Scientist: An arginine on a target strand meets the starting binder through both its side chain and its backbone. The target is a bacterial nucleotidyl transferase of the AbiEii/AbiGii toxin family.

Target sequence: MRGSLFPPERRILTPKARSAFELSVECRTLAEPELYAGKFCAALDRQHPRDLFDVLLFFRQEILDDTLRKAFIVYLICNDRPLVELLNPGLIDTRPVFETEFRDMAFVAVTCEELEEARKTLIARIAQDLTLAERQFLLSVKEGKPQWDLLGLEGVQNLPAVQWKLLNIGRMAPAKHRQAVQKLRDYLGV

Starting 66-residue minibinder: SEKEEIKRFLKRVAEANDKGDSSFLPNLSSGDFLVTWDDFDDIGYLRVTIIDVEDGETITIDFPLD

Co-folded model of the target and the binder:
């Protein structure tokens, strides 16, 4: 996605880094809703323990609000994966990667089960929090006739990744397209 | 020291970010960029992500906090 969905924010170096380096610099950064929208999509896509740990920390410290939810919806429709595969993913066994790549990186005792529970929470919270309008919007995107007014954000239709997604949907064989639409409709309950 | 080198680099990133000029960074076109600061509570690293505004090219650098 070129540029940013929201205005960049100026943020100083994180508290731990400020202490460690005795330095307080600031930069223009991704707006926080965009940062977490990306983290959620990565977690649902590859389900790596590192991504799930970020999700765990998010739910301990933050609230999934309307702004973040809408940013997440934009990140969903910019993703190469089918919408339903991100929203209702097949669960990957995280234990092999946890044992080989993640366990020794954390100084706090975090179990594989806690990471998998964080994944479950993310999937459930998104399903619970999507509004009727947002569900209808997502379906309209999959139908190839997006109803942008249902999203409530400006300029999303102009994003190159969105245009690419719509082109690919338009190229689907009719029978596969109908099946994919029905699968998403069944998930969304619209 | 390693900490002093990291400190110098972070200052340079912030200065370049204010100017919108990534030319000191390898592998990025000269131009504007955004930064994300991220520390993972229990792994002891600061992750710096630098994102080229024009093409979305990304550099990720991890710095030890200890």
């Amino acid at each position: 996605m070129r540029g940013s969905l929201f205005p960049p924010e100026r943020r100083i170096l994180t508290p731990k880094a400020r202490s460690a380096f005795e330095l307080s610099v600031e930069c223009r950064t991704l707006a926080e809703p965009e940062l977490y929208a990306g983290k959620f999509c990565a977690a649902l896509d590859r389900q790596h323990p590192r991504d799930l740990f970020d999700v765990l920390l998010f739910f301990r410290q933050e609230i999934l609000d309307d702004t973040l939810r809408k940013a997440f919806i934009v990140y969903l429709i910019c993703n190469d994966r089918p919408l339903v595969e991100l929203l209702n993913p097949g669960l990957i066994d995280t234990r092999p990667v946890f044992e080989t790549e993640f366990r020794d990186m954390a100084f706090v005792a975090v179990t594989c089960e806690e990471l998998e529970e964080a994944r479950k929470t993310l999937i459930a919270r998104i399903a619970q929090d999507l509004t009727l309008a947002e569900r209808q919007f997502l379906l309209s995107v999959k139908e190839g006739k997006p109803q942008w007014d249902l999203l409530g954000l400006e300029g999303v239709q102009n994003l190159p990744a969105v245009q690419w997604k719509l082109l690919n949907i338009g190229r689907m064989a009719p029978a596969k397209h109908r099946q994919a639409v029905q699968k998403l409709r069944d998930y969304l309950g619209v | 020291s390693e900490k002093e080198e990291i400190k110098r680099f972070l200052k340079r990133v912030a200065e370049a970010n204010d100017k919108g000029d990534s030319s000191f960074l390898p592998n990025l076109s000269s131009g504007d960029f955004l930064v994300t600061w991220d520390d993972f509570d229990d792994i002891g690293y600061l992750r710096v992500t630098i994102i080229d505004v024009e093409d979305g090219e990304t550099i990720t650098i991890d710095f030890p906090l200890d």

Colleague: That is Arg28, which pairs with the binder's first strand and forms a salt bridge with binder Asp32. Nearby, the binder's helix covers target Leu13, Phe21 and Leu23. Every structure and binding effect here is computed, and nothing is measured.

Scientist: Each trial mutates the running best. What does Asp32Pro + Asp38Gln do?

Colleague: It is predicted to strengthen binding and becomes the running best. On the first strand, Gln38 exchanges a salt bridge with target Lys39 for a hydrogen bond to target Tyr36. Loop residue Pro32 gives up the Arg28 bridge, but binder Val35 adds a backbone bond to target Leu30. Better strand pairing may offset the lost bridges.

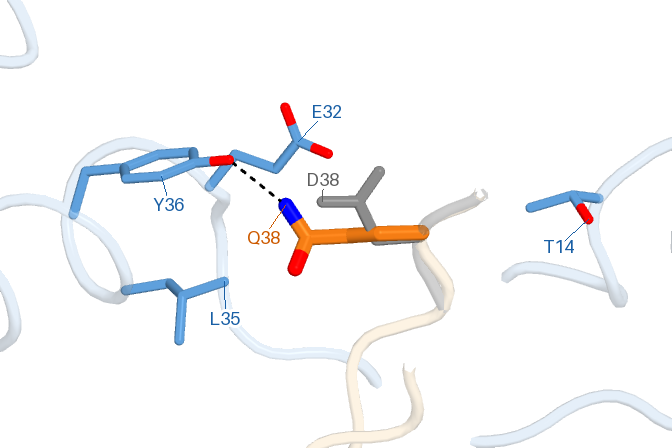
Asp38Gln near target Leu35 and Tyr36, with the old side chain gray, the new one orange and the target blue. Dashes in these pictures mark polar contacts in a single prediction; only those that persist from model to model count as bonds in the text.

Scientist: And Asn17Gln + Val35Ile + Trp37Phe?

Colleague: Predicted binding weakens sharply, leaving no reliable placement to inspect. Helix residue Asn17 and strand residue Val35 both hydrogen-bond to target Arg28 and touch Cys27, so longer side chains might crowd that junction. Phenylalanine also cannot make Trp37's bond to the target's Arg11 backbone.

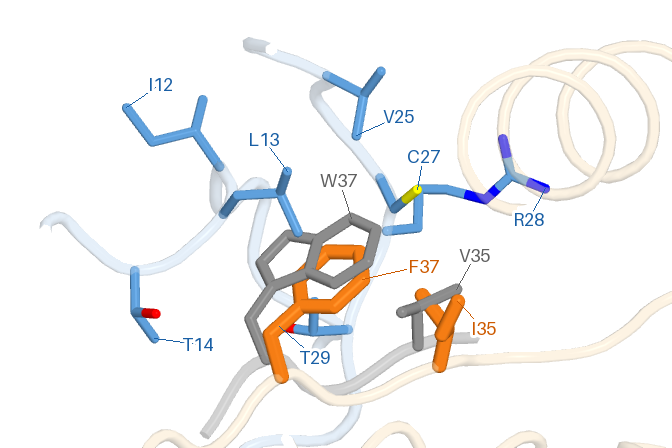
Trp37Phe and Val35Ile beside target Leu13, Cys27 and Arg28.

Scientist: What about Trp37Tyr + Arg47Tyr + Ile51Asp?

Colleague: This too is predicted to weaken binding greatly, and the complex is uncertain. On the second strand, Arg47's salt bridge to target Asp54 is no longer possible, and a charge replaces Ile51, which rests against target Leu30. Burying that charge could be costly, though Tyr37 may contribute.

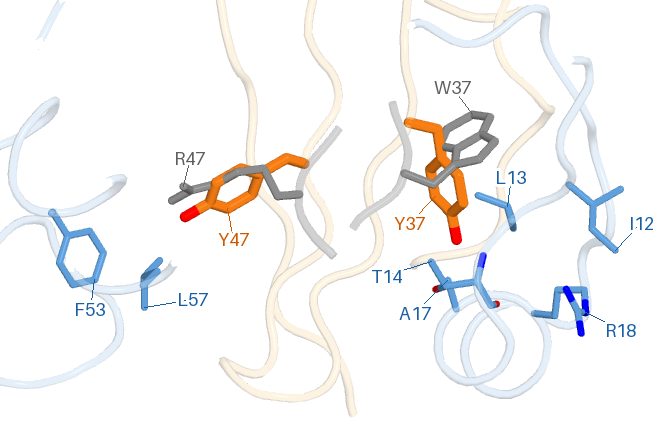
Arg47Tyr and Trp37Tyr, overlaid on the earlier pose, near target Leu13, Phe53 and Leu57.

Scientist: Pro32Asp + Trp37Phe + Arg47Gln?

Colleague: Binding is predicted to strengthen, and all three carry forward. Asp32 restores the bridge to target Arg28. Phe37 loses the Arg11 bond but stays against target Leu13 and Cys27, so phenylalanine is tolerated here. Gln47 hydrogen-bonds to target Asp54 without placing a positive charge beside target Lys39, which plausibly helps.

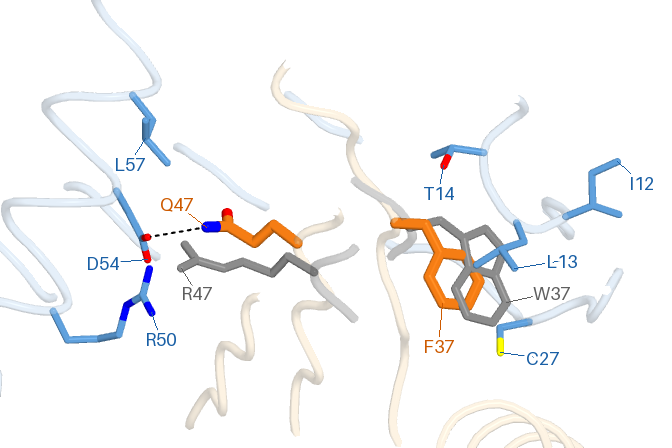
Trp37Phe and Arg47Gln with target Leu13, Cys27 and Asp54.

Scientist: How does Thr36Met + Val53Arg + Asp62Ser fare?

Colleague: It is predicted to weaken binding substantially. Met36 lacks threonine's hydrogen bond to the target's Leu30 backbone. Loop residue Arg53 loses a backbone bond to target Gly3 and brings a like charge near Arg28. On the third strand, Ser62 reduces a salt bridge with target Arg50 to a hydrogen bond. Both charge changes seem ill suited to these arginines.

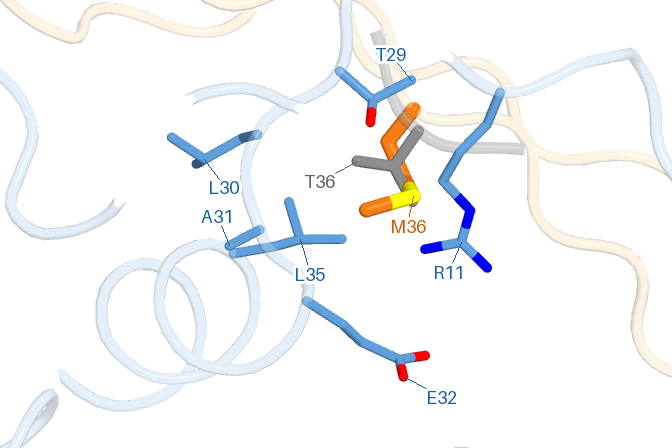
Thr36Met near target Leu30, Glu32 and Leu35.

Scientist: Leu10Met + Asn17Gly + Leu65Phe?

Colleague: The prediction is much weaker binding, with no dependable structure. In the running best, helix residue Leu10 and tail residue Leu65 both meet target Phe21. Reshaping them may spoil that hydrophobic fit, while glycine removes Asn17's side chain and tends to destabilize helices.

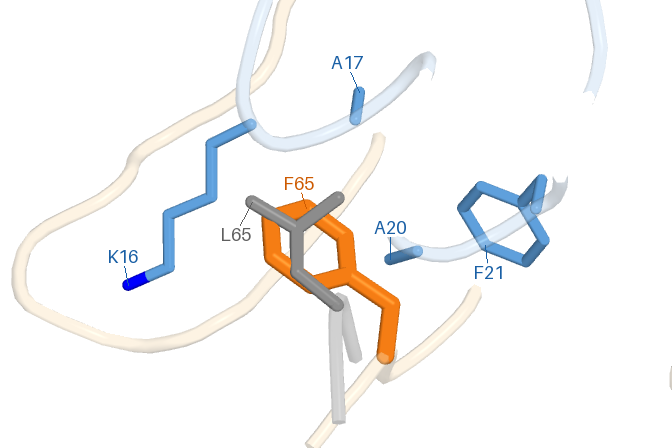
Leu65Phe beside target Ala17, Ala20 and Phe21.

Scientist: And Asn17Val + Asp62Asn?

Colleague: Again binding is predicted to weaken greatly, and the binder's position is unclear. Valine cannot reproduce Asn17's side-chain bond to the target's Arg28 backbone, and Asn62 lacks the charge that pairs with target Arg50. Either loss could matter.

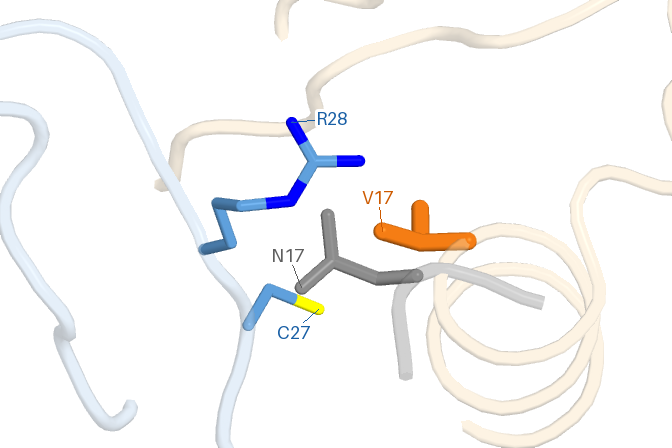
Asn17Val next to target Cys27 and Arg28.

Scientist: What happens with Lys7Phe + Val13Ile + Gln38Asp?

Colleague: A large weakening is predicted, without a trustworthy pose. On the helix, Lys7 lies against target Phe21 and Leu23, while Val13 only grazes Cys27. Asp38 replaces the glutamine bonded to target Tyr36, but the starting design accommodates it, so these contacts don't identify a cause.

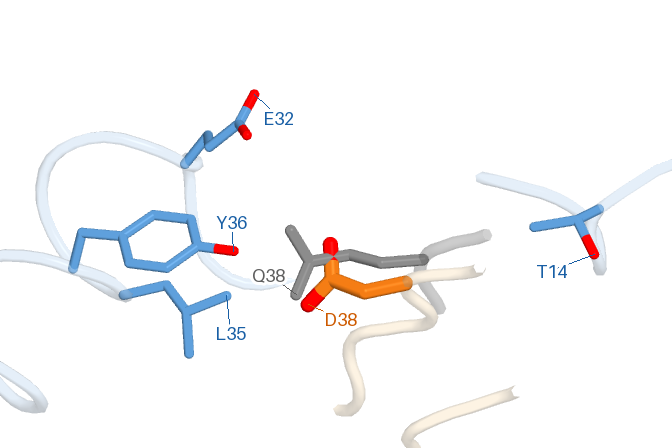
Gln38Asp near target Glu32, Leu35 and Tyr36.

Scientist: Leu34Phe + Tyr45Val?

Colleague: This pair is predicted to strengthen binding and becomes the running best. On the first strand, Phe34 keeps leucine's contacts with target Pro8, Arg28 and Leu30 and also reaches Gly3 and Ser4. On the second, Val45 still touches target Phe107 but loses tyrosine's backbone bond there and its Val108 contact. The ring's wider coverage is a plausible source of the gain.

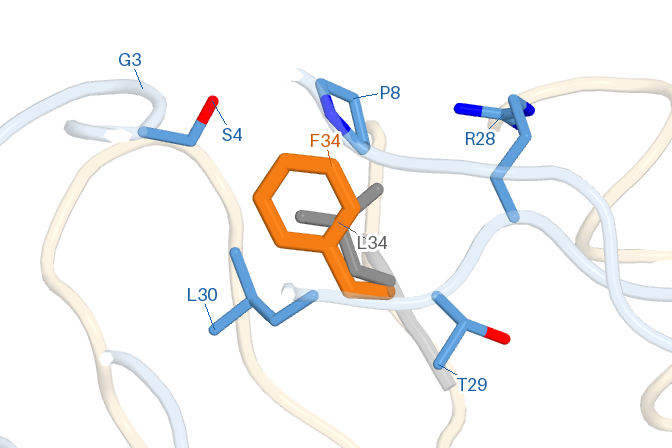
Leu34Phe among target Gly3, Ser4, Pro8, Arg28 and Leu30.

Scientist: What of Ala14Arg + Val35Asn + Thr60Ser?

Colleague: Predicted binding weakens markedly. Asn35 loses valine's backbone bonds to target Arg28 and Thr29, and binder Asp32's salt bridge disappears. Helix residue Arg14 still touches target Val25, and strand residue Ser60 adds a bond to target Asp54. Asparagine favors strands less than valine, which may explain the loosened pairing.

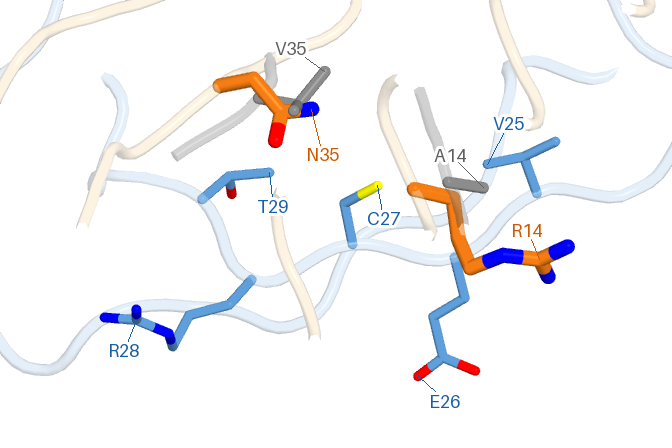
Val35Asn and Ala14Arg along target Val25 through Thr29.

Scientist: Asp39Glu + Asp41Glu + Val53Ile?

Colleague: Predicted binding is essentially unchanged, so the running best stays. At the first strand's end, Glu39 keeps the bond to target Thr14 and reaches the backbone of Lys16 and Ala17. Glu41 retains the salt bridge to target Lys16, and Ile53 the bond to Gly3. The extra contacts bring no evident benefit.

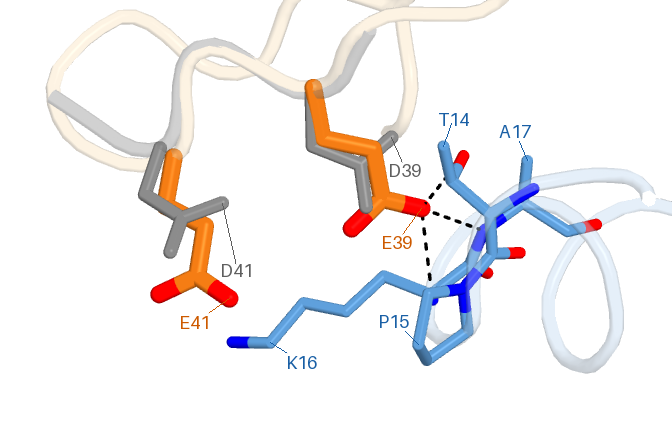
Asp39Glu and Asp41Glu near target Thr14 and Lys16.

Scientist: And Phe40Val + Phe63Trp?

Colleague: That is predicted to weaken binding. Phe40, on the first strand, spans target Leu57 and Gln61, whereas valine reaches only Leu57, probably leaving that surface less covered. Phe63 merely brushes target Phe107, and tryptophan finds no lasting contact.

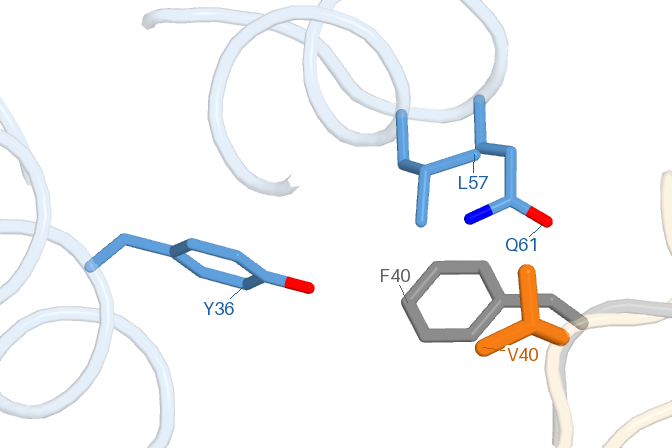
Phe40Val beside target Tyr36, Leu57 and Gln61.

Scientist: Gln38Phe + Gln47Asn?

Colleague: Binding is predicted to weaken. Phe38 trades the bond to target Tyr36 for contact with target Glu32 and Glu62, unpromising neighbors for a nonpolar ring. Asn47 loses the bond to target Asp54, presumably because it is too short.

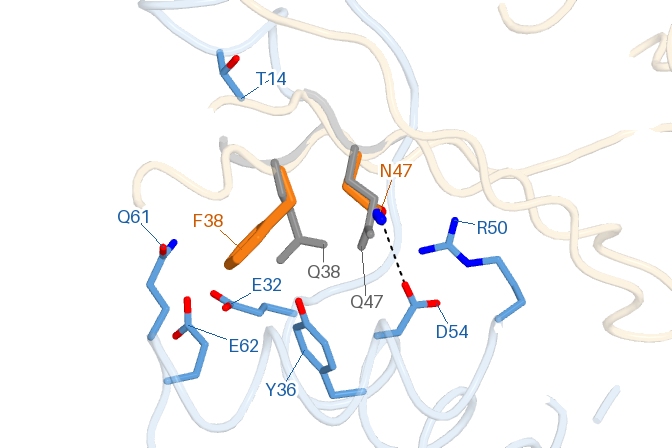
Gln38Phe and Gln47Asn near target Tyr36, Asp54 and Glu62.

Scientist: How about Asn17Thr + Phe34Tyr?

Colleague: The pair weakens predicted binding. Thr17 still touches target Cys27 but loses asparagine's hydrogen bonds to Arg28. Tyr34 keeps most of phenylalanine's contacts, missing target Ser4, so position 17 seems the likelier cause.

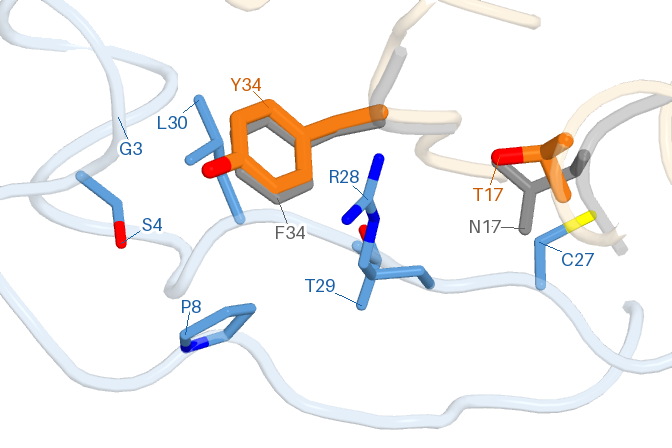
Phe34Tyr and Asn17Thr around target Pro8, Cys27 and Arg28.

Scientist: Phe40Tyr + Glu54Arg?

Colleague: It is predicted to weaken binding, which the contacts don't readily explain. Tyr40 keeps target Leu57 and Gln61 and adds a hydrogen bond to Tyr36. Loop position 54 only skims target Arg2 before and after, though its new positive charge might be repelled.

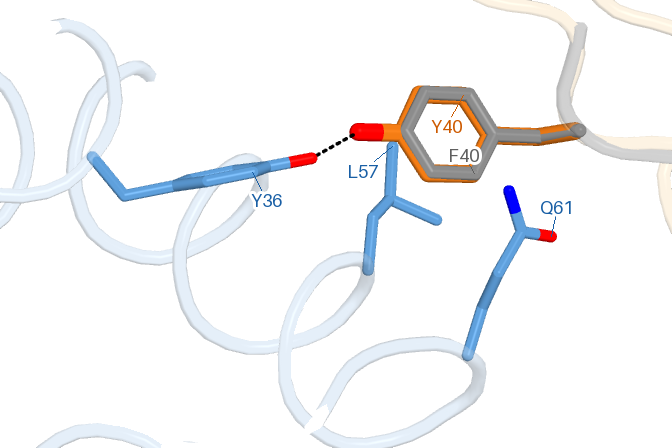
Phe40Tyr with target Tyr36, Leu57 and Gln61.

Scientist: Leu10Tyr + Asp18Gly?

Colleague: Far weaker binding is predicted, and no convincing complex emerges. Tyrosine may be too bulky for Leu10's place among target Leu13, Phe21 and Leu23. Glycine also removes the helix's salt bridge from Asp18 to target Arg10.

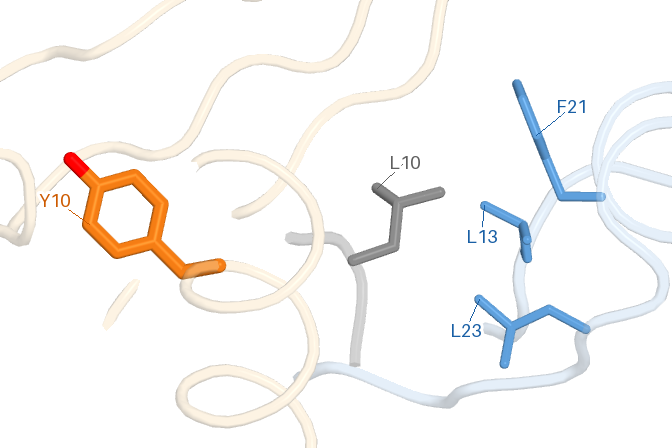
Leu10Tyr, overlaid on the earlier pose, among target Leu13, Phe21 and Leu23.

Scientist: And Phe33His + Phe34Met?

Colleague: These are predicted to weaken binding severely. Met34 no longer reaches target Gly3 and Ser4, and binder Val53 loses its bond to Gly3. Position 33 has little contact with the target either way, so histidine might instead disturb the binder's own fold.

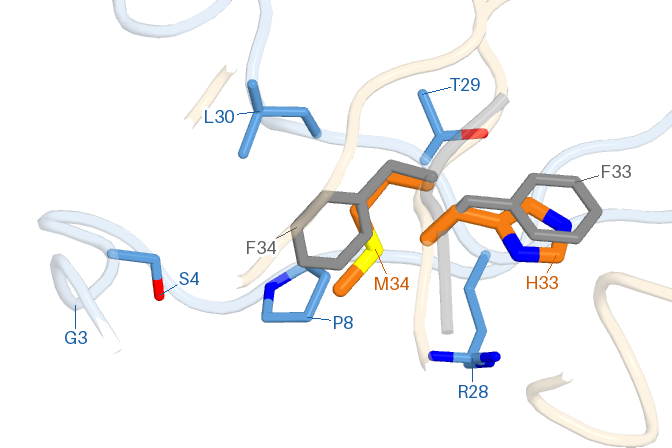
Phe34Met and Phe33His near target Gly3, Pro8 and Arg28.

Scientist: Which design is best overall?

Colleague: The one from the Leu34Phe + Tyr45Val trial, which also carries Trp37Phe + Asp38Gln + Arg47Gln. It has a confidently modelled interface and is predicted to bind far more strongly than the start.

Final sequence: SEKEEIKRFLKRVAEANDKGDSSFLPNLSSGDFFVTFQDFDDIGVLQVTIIDVEDGETITIDFPLD

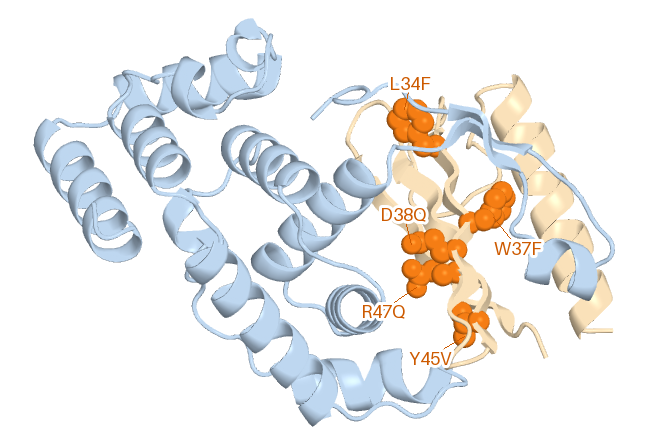
The final complex, with the target pale blue, the binder pale orange and side chains differing from the start as orange spheres.

Scientist: So what does this target want from a binder?

Colleague: The predictions favor a strand paired with target Arg28 through Val35, supported by Asn17's amide. They favor hydrophobic cover, with Leu10 against target Phe21 and Leu23, and phenylalanines at binder positions 34, 37 and 40 against target Pro8, Leu13 and Leu57 respectively. Acids at binder positions 18, 32, 41 and 62 meet the target's positive charges, while glutamines at 38 and 47 reach target Tyr36 and Asp54.

They disfavor replacing binder Asn17, Leu10 or Val35, shrinking Phe34 or Phe40, and adding positive charge near the target's arginines. Every mutation comes with others, so each preference remains an inference.